# Side-chain requirements of a nanobody against a bacterial RNA-binding protein

An exposed β-sheet poses a difficult chemical problem: a binder must cover its nonpolar side chains while accommodating the charges and backbone groups around them. Here the sheet belongs to an RNA-binding protein from Burkholderiaceae, possibly a single domain of it, and is flanked by a glycine-containing loop and a charged tail.

Target sequence: MAELLLINVEEHARDDEVGAFLTRYGFPLFDSIERVPAGIGDPIALLRFSTLSSVALYTLRARIDHMSWRGRSIRAHILPDRKV

Starting nanobody: DVQLVESGGGLVQPGGSLRLSCAASGFPVSIFGEGWFRQAPGKEREFIGAILIEVGITYYAISERGRFTISRDNSKNTLYLQMNSLRPEDTAVYYCAASVGFSPRFYSESGMEYWGQGTLVTVSS

Backbone model:
Amino acid sequence: MAELLLINVEEHARDDEVGAFLTRYGFPLFDSIERVPAGIGDPIALLRFSTLSSVALYTLRARIDHMSWRGRSIRAHILPDRKV
Amino acid sequence: DVQLVESGGGLVQPGGSLRLSCAASGFPVSIFGEGWFRQAPGKEREFIGAILIEVGITYYAISERGRFTISRDNSKNTLYLQMNSLRPEDTAVYYCAASVGFSPRFYSESGMEYWGQGTLVTVSS
Repeated sequence: MAELLLINVEEHARDDEVGAFLTRYGFPLFDSIERVPAGIGDPIALLRFSTLSSVALYTLRARIDHMSWRGRSIRAHILPDRKV
Repeated sequence: DVQLVESGGGLVQPGGSLRLSCAASGFPVSIFGEGWFRQAPGKEREFIGAILIEVGITYYAISERGRFTISRDNSKNTLYLQMNSLRPEDTAVYYCAASVGFSPRFYSESGMEYWGQGTLVTVSS
């Protein structure tokens, strides 16, 4: 399971719109998305992908990091595997 | 024997400053996120902010508007909360909390796995 953290995802964008944006740049459809609710703080989304290797995710992340989408500059971070 | 130990609480006059510390020890893996909460008398625990250490961002609650600064010394495994321009309504028990995995609910009590015992800050004349 590959995990991608997106920062500054426009808060009114629907989950399917986020998915469509990512598929335009080569991502598969995410398996799950969780978002920090509006009113808490800056918008953050956690996306999970069962079909991506870590190597593939690194390449795809680079395509969208710092990209302007819906008037906001997206920041993308790959979450590390949590191991003992 | 995971431990989070807060220190630095005490009595301070309105307008004053205080720095809280949270020393972390005994974690079996690297801490992913670490943050501060507070609980005023008769109220629910309130999120102040957190550092998502693995991605290098600091996240503040919208209600927190620049009087408080969160920082971390990774070499000492210690989280700090710098509080300035303190007001009587800042009187609360301040808690350090941590998670070894990312939780999308890190802003809530249920989203943190480990908690300190708290340190009392009293802002009064």

All structures and binding outcomes are computational predictions, not measured in any experiment. Numbering is sequential along each chain and follows no antibody scheme. Target residues are labelled as such, and all others belong to the nanobody. Each mutant is compared with the template, the best design up to that point.

At the start, F32, V55, I57 and F102 cover a largely nonpolar patch of target L5, I7, L46, H77 and L79. Y59, I62, F106 and Y107 gather around the target's V36–D42 loop, while S30, E54 and V100 meet R82 in the target's tail.

## The target's tail and the adjoining sheet

V100E scores about level with the template and is not retained. The valine's backbone hydrogen bond to target R82 disappears, and glutamate finds no lasting partner, which suggests that this bond contributes little.

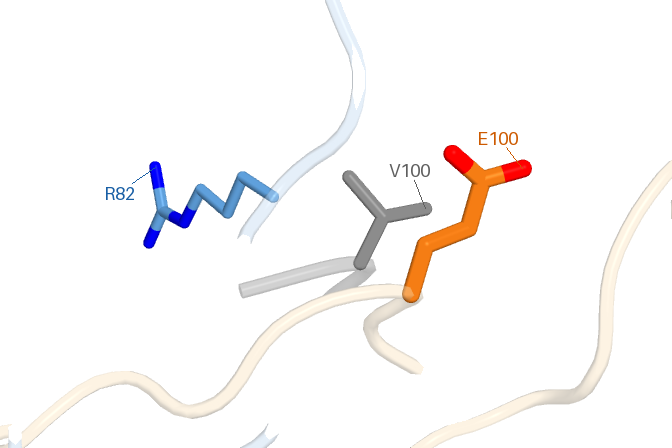
V100E beside target R82, with the old side chain in gray, the new one in orange and the target in blue. Dashes in these pictures mark polar contacts in a single prediction; the text goes by what most predictions agree on, which may be fewer bonds.

I31F/L52G/E54L scores far below the template. I31 had no stable contact and L52 only grazed target L5, but E54 lay against target P80 and formed a salt bridge with target R82. Leucine cannot preserve that charge pair, although the mutant has no reliable placement and any of the three mutations could be responsible.

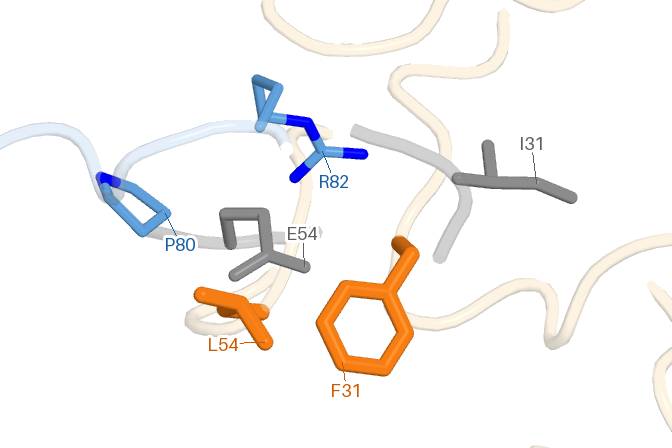
I31F and E54L laid onto the template's pose, near target P80 and R82.

F32N/V55N is predicted to bind worse. F32 covered target L79, and V55 met target L5 and H77. The model cannot place the mutant with confidence, plausibly because asparagine amides are costly to dehydrate against a mostly nonpolar surface.

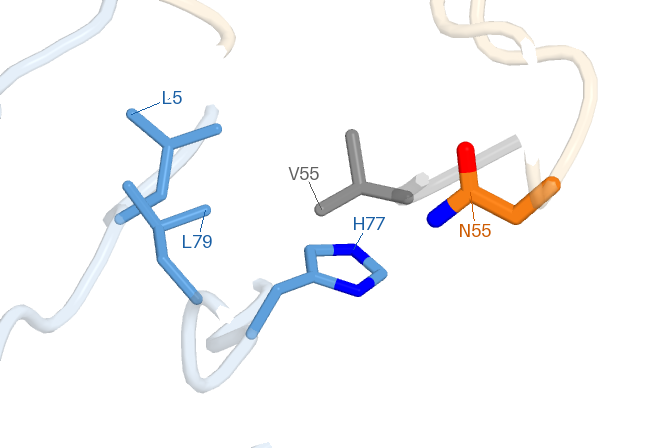
V55N superimposed on the template's pose, with target L5, H77 and L79.

## CDR3 across the sheet and loop

With Y107M, the modelled interface deteriorates. Tyrosine lay against target V36, P37 and I40, whereas methionine reaches target V36 and I44. F106 moves from target V36 to I44, and Y59 loses its hydrogen bond to the backbone of target G41, so the cost may involve disturbed neighbors.

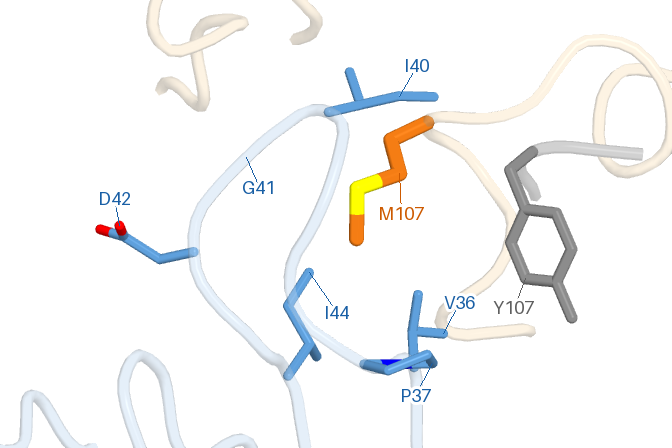
Y107M among target V36, P37, I40, G41, D42 and I44.

F106S is strongly disfavored by the calculation. The phenyl ring rested on target V36, and without it the pose becomes uncertain. Serine is probably too small and polar to shield that valine.

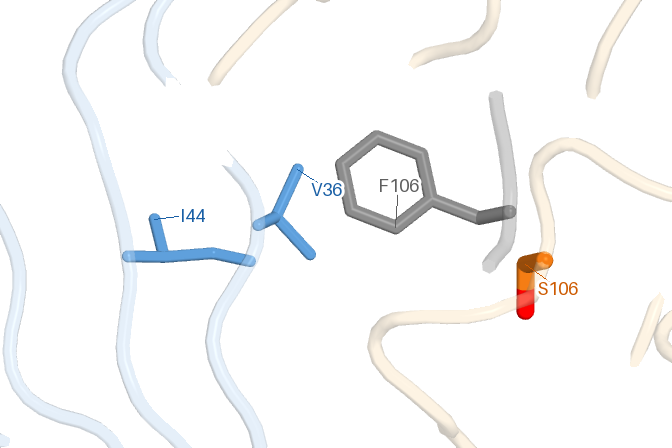
F106S opposite target V36 and I44.

F32V/F102I scores below the template. Both rings touched target L79, and F102 also spanned target L5 and L46. No dependable pose emerges, hinting that hydrophobicity alone cannot replace a broad aromatic face at one or both positions.

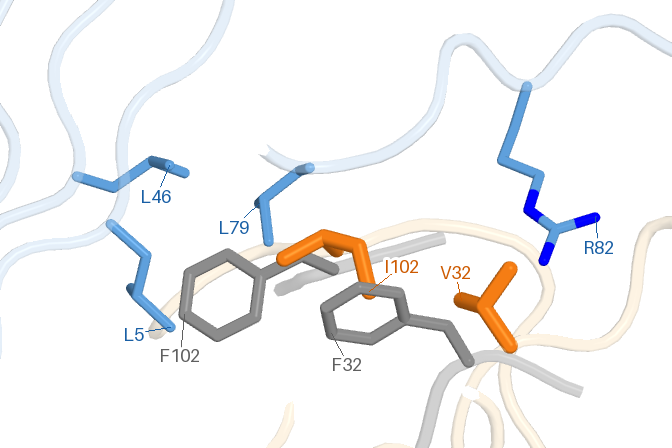
F102I and F32V with target L5, L46, L79 and R82.

F102Y/F106R is predicted to bind far worse. It adds a hydroxyl to the ring that sat among the target's leucines and puts a charge where F106 met target V36. Either group could be expensive to bury, but the mutant's position is unresolved and the effects cannot be separated.

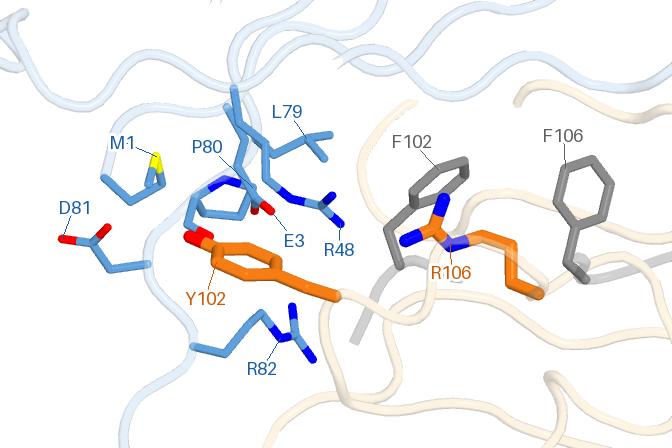
F102Y/F106R laid onto the template's pose, with target M1, E3, R48 and L79–R82.

## CDR1 and CDR3 at the margins

With S30D/Y107G, the modelled interface improves, and this mutant becomes the template. S30 made a backbone hydrogen bond to target R82; D30 lies against that arginine and bonds to the backbone of target K83, placing an acid beside a basic tail. G107 gives up the tyrosine's packing and merely brushes target I40, which framework F47 now contacts. F32 and F102 leave target L79 and gain target L5 and E34, respectively. Charge complementarity and extra room by the loop may both help, though neither mutation is tested alone.

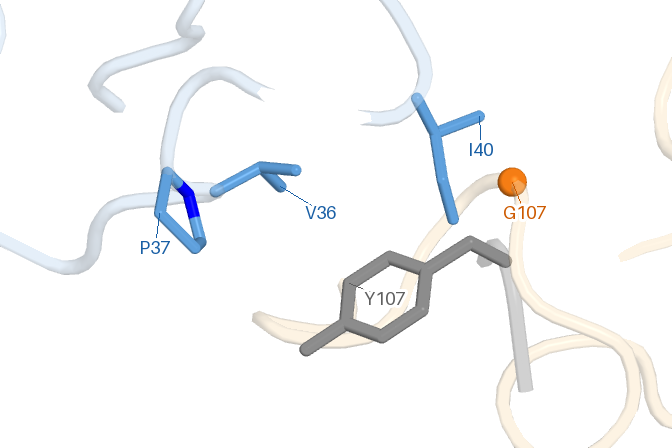
Y107G beside target V36, P37 and I40.

D30S/S103H/G107S scores far below this new template. It removes the aspartate at the target's tail and enlarges two residues that lightly touched target V36 and I40. Crowding or lost attraction is conceivable, but the pose is too uncertain to tell.

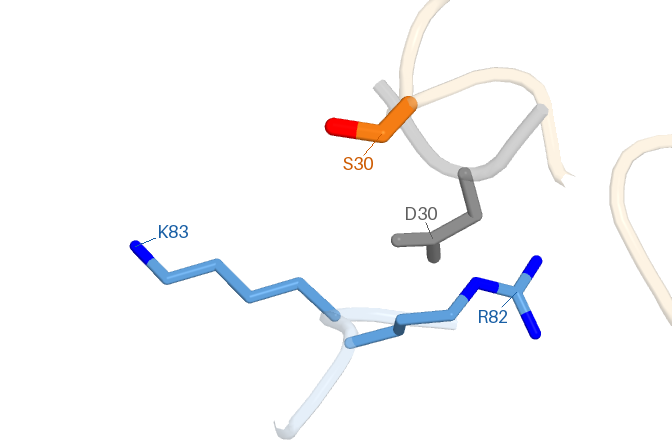
D30S near target R82 and K83.

G101Y is predicted to bind better and is carried forward. Glycine scarcely reached target R82, whereas tyrosine packs against it. Aromatic rings suit both the aliphatic stem and the flat cationic head of arginine, and this added contact is the likely source of the gain.

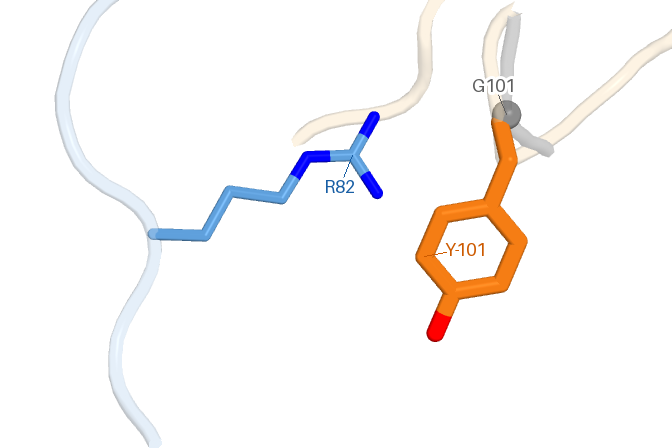
G101Y next to target R82.

## CDR2, CDR3 and the glycine-containing loop

T58S/V100E/G107T is disfavored by the calculation. Position 58 has no steady contact before or after, E100 forfeits the backbone bond to target R82, and T107 skims target V36 and P37. Elsewhere, packing is exchanged: F102 regains target L79, for example, while I57 loses target H77. These mixed changes do not clearly explain the decline.

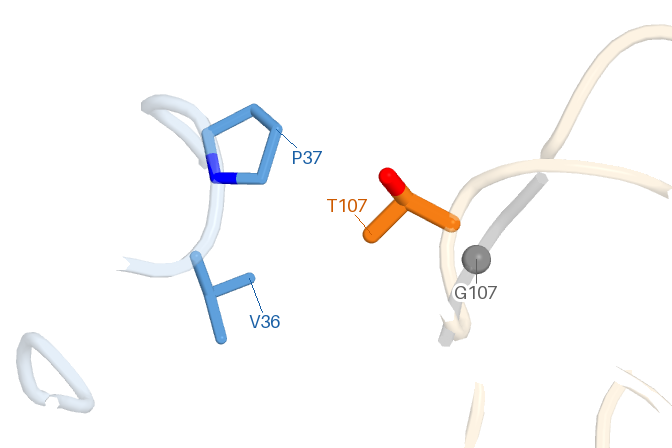
G107T near target V36 and P37, with the template laid onto the mutant's pose.

E34M/T58L/G107T scores above the template and replaces it. Binder position 34 makes no stable target contact as either residue, L58 lightly touches target I40 and G41, and T107 again skims target V36 and P37. The nanobody shifts, so that I57 reaches target I44, while Y59 meets target V36 and bonds to the backbone of target P37. Some contacts lapse, including that of F47 with target I40. The benefit may come from this reseating of CDR2. Since G107T also occurs in the preceding mutant, it cannot be credited alone.

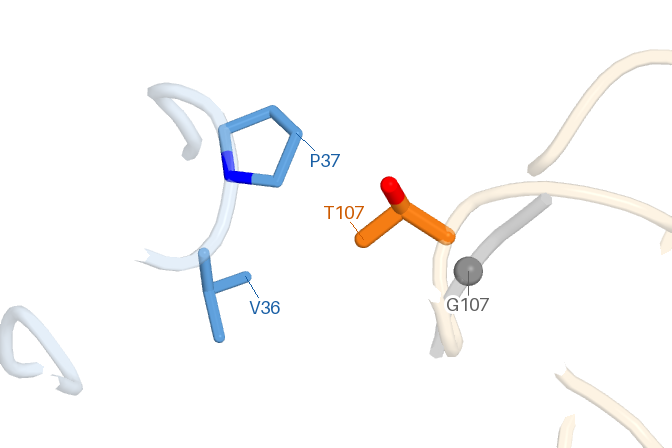
G107T within E34M/T58L/G107T, beside target V36 and P37, with the previous template laid onto the new pose.

With L58F/F106W, the modelled interface deteriorates sharply. F58 loses the leucine's light touch on the loop, and W106 keeps target V36 but not I44, both of which F106 covered. Y59 also loses target V36, and F102 loses target I44. The larger rings may prevent neighboring side chains from fitting closely.

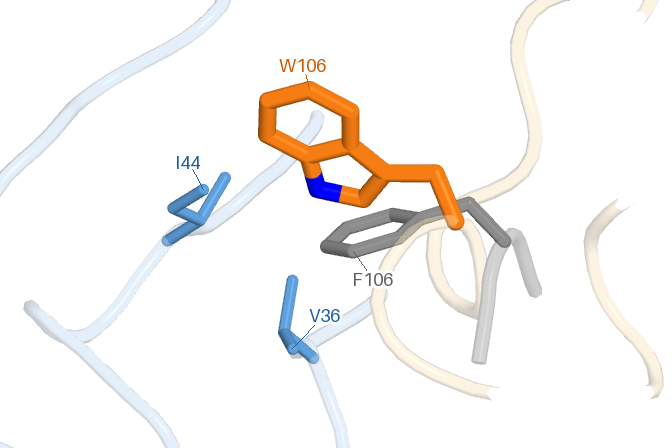
F106W with target V36 and I44.

E54Q leaves predicted binding essentially unchanged, and the template stands. E54 no longer makes its original salt bridge, and glutamine likewise has no steady partner, so the charge appears dispensable in this pose.

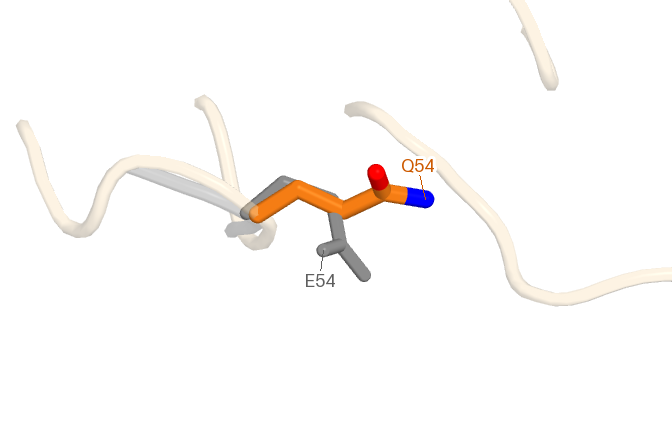
E54Q, with no target residue close enough to be drawn.

## The sheet face and its borders

V55Y/Y59F/F102L scores far below the template. V55 fitted against target L5, I7 and H77, Y59 bonded to the backbone of target P37 and G39, and F102 covered target L5, I44, L46 and L79. No credible pose is found. Added bulk at 55, the missing hydroxyl at 59 and the lost ring at 102 are all possible causes.

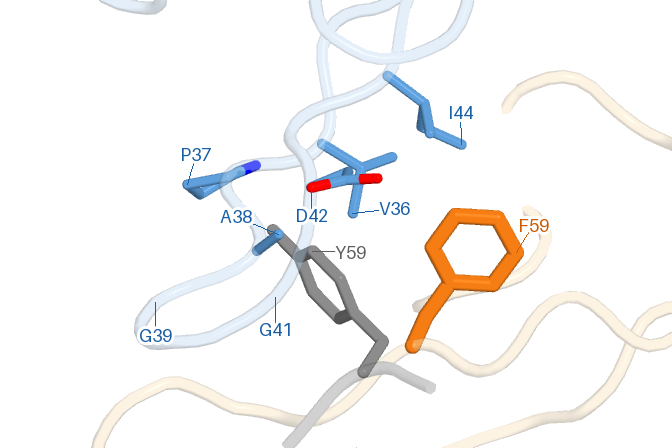
Y59F beside target V36–G39, G41, D42 and I44.

F32Y is predicted to bind worse. Packing against target L79 gives way to glancing contacts with target L79, P80 and R82. I57 also loses target I44, and F102 its backbone hydrogen bond to target R82. The added hydroxyl seems to unseat the ring from the leucine, with effects across the interface.

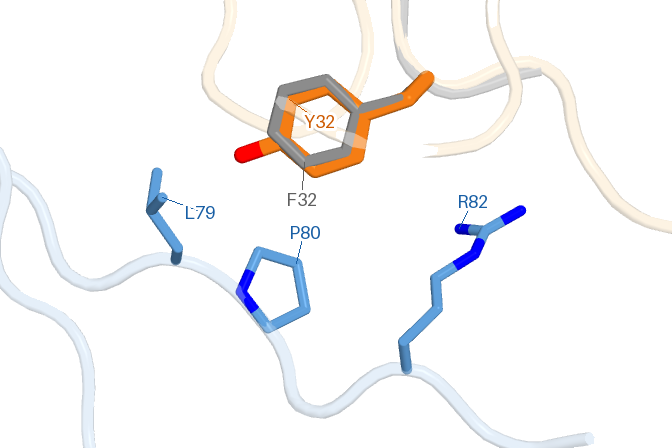
F32Y near target L79, P80 and R82, with the template laid onto the mutant's pose.

The calculation strongly disfavors V55I/Y59R/F106H. I55 retains target H77 but loses target L5 and I7, and H106 has no stable contact. R59 bonds to the backbone of target I40 and D42 in place of P37 and G39, while Y60 loses its main-chain bond to target I40. The new polar contacts apparently fail to offset the lost packing.

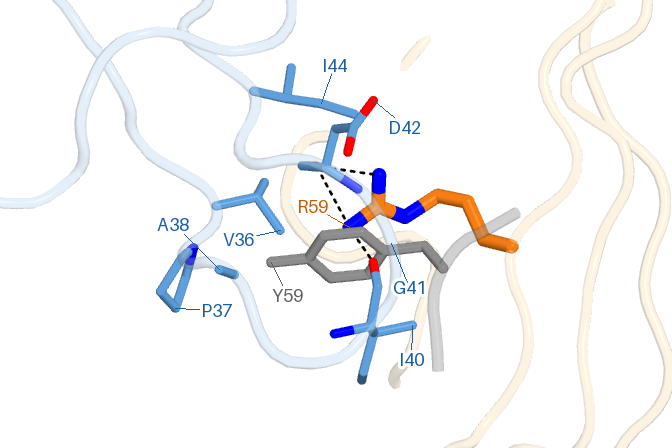
Y59R among target V36–A38, I40–D42 and I44.

L52F/Y101R scores below the template. F52 loses the leucine's slight contact with target I44, and R101 abandons target R82, only grazing target V84. The pose shifts, undoing the contacts of I57 with target I44 and of Y59 with target V36 and P37. Repulsion between the arginines may contribute, as may bulk at 52.

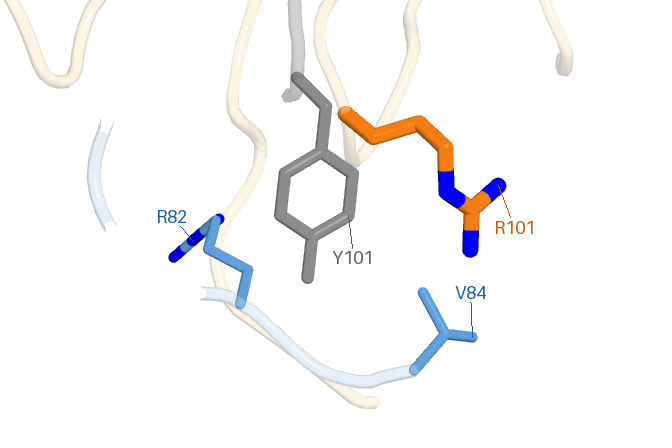
Y101R with target R82 and V84.

## What the site asks of a binder

The best design carries S30D/E34M/T58L/G101Y/Y107T. It is predicted to bind far better than the starting nanobody, and its interface is modelled with confidence.

Final sequence: DVQLVESGGGLVQPGGSLRLSCAASGFPVDIFGMGWFRQAPGKEREFIGAILIEVGILYYAISERGRFTISRDNSKNTLYLQMNSLRPEDTAVYYCAASVYFSPRFTSESGMEYWGQGTLVTVSS

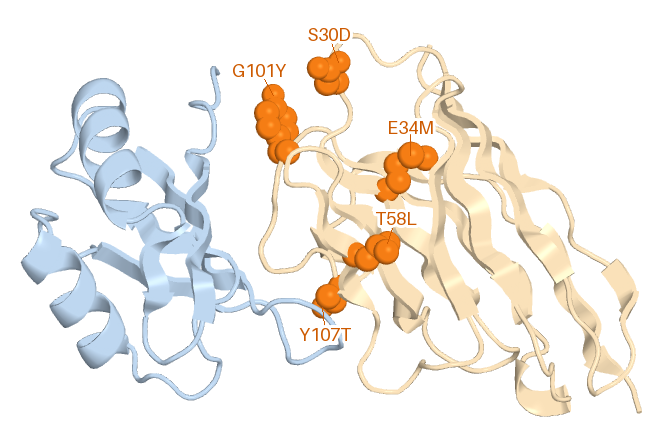
The final complex, with the target in pale blue, the nanobody in pale orange and side chains that differ from the start as orange spheres.

The predictions favor a closely fitted nonpolar cover for the sheet and its edges: F102 over target L5, I44, L46 and L79, F106 on target V36 and I44, F32 on target L79, and aliphatic V55 and I57 around target I7. Single mutations support phenylalanine at 32 and 106, whereas the preferences at 55, 59 and 102 rest on combined mutations.

At the target's loop, the favored design pairs packing by Y59 and I62 with hydrogen bonds to the target backbone from Y59 and the main chain of Y60. At the tail, the predictions favor tyrosine at 101 against target R82, while an acid at 54 appears optional in the final pose. D30, M34, L58 and T107 are supported only in combination.

The calculations argue against adding polar or charged groups at 32, 55, 102 and 106, and against assuming that a larger hydrophobic residue will pack better. Every mutant that alters one of these four positions scores below its template.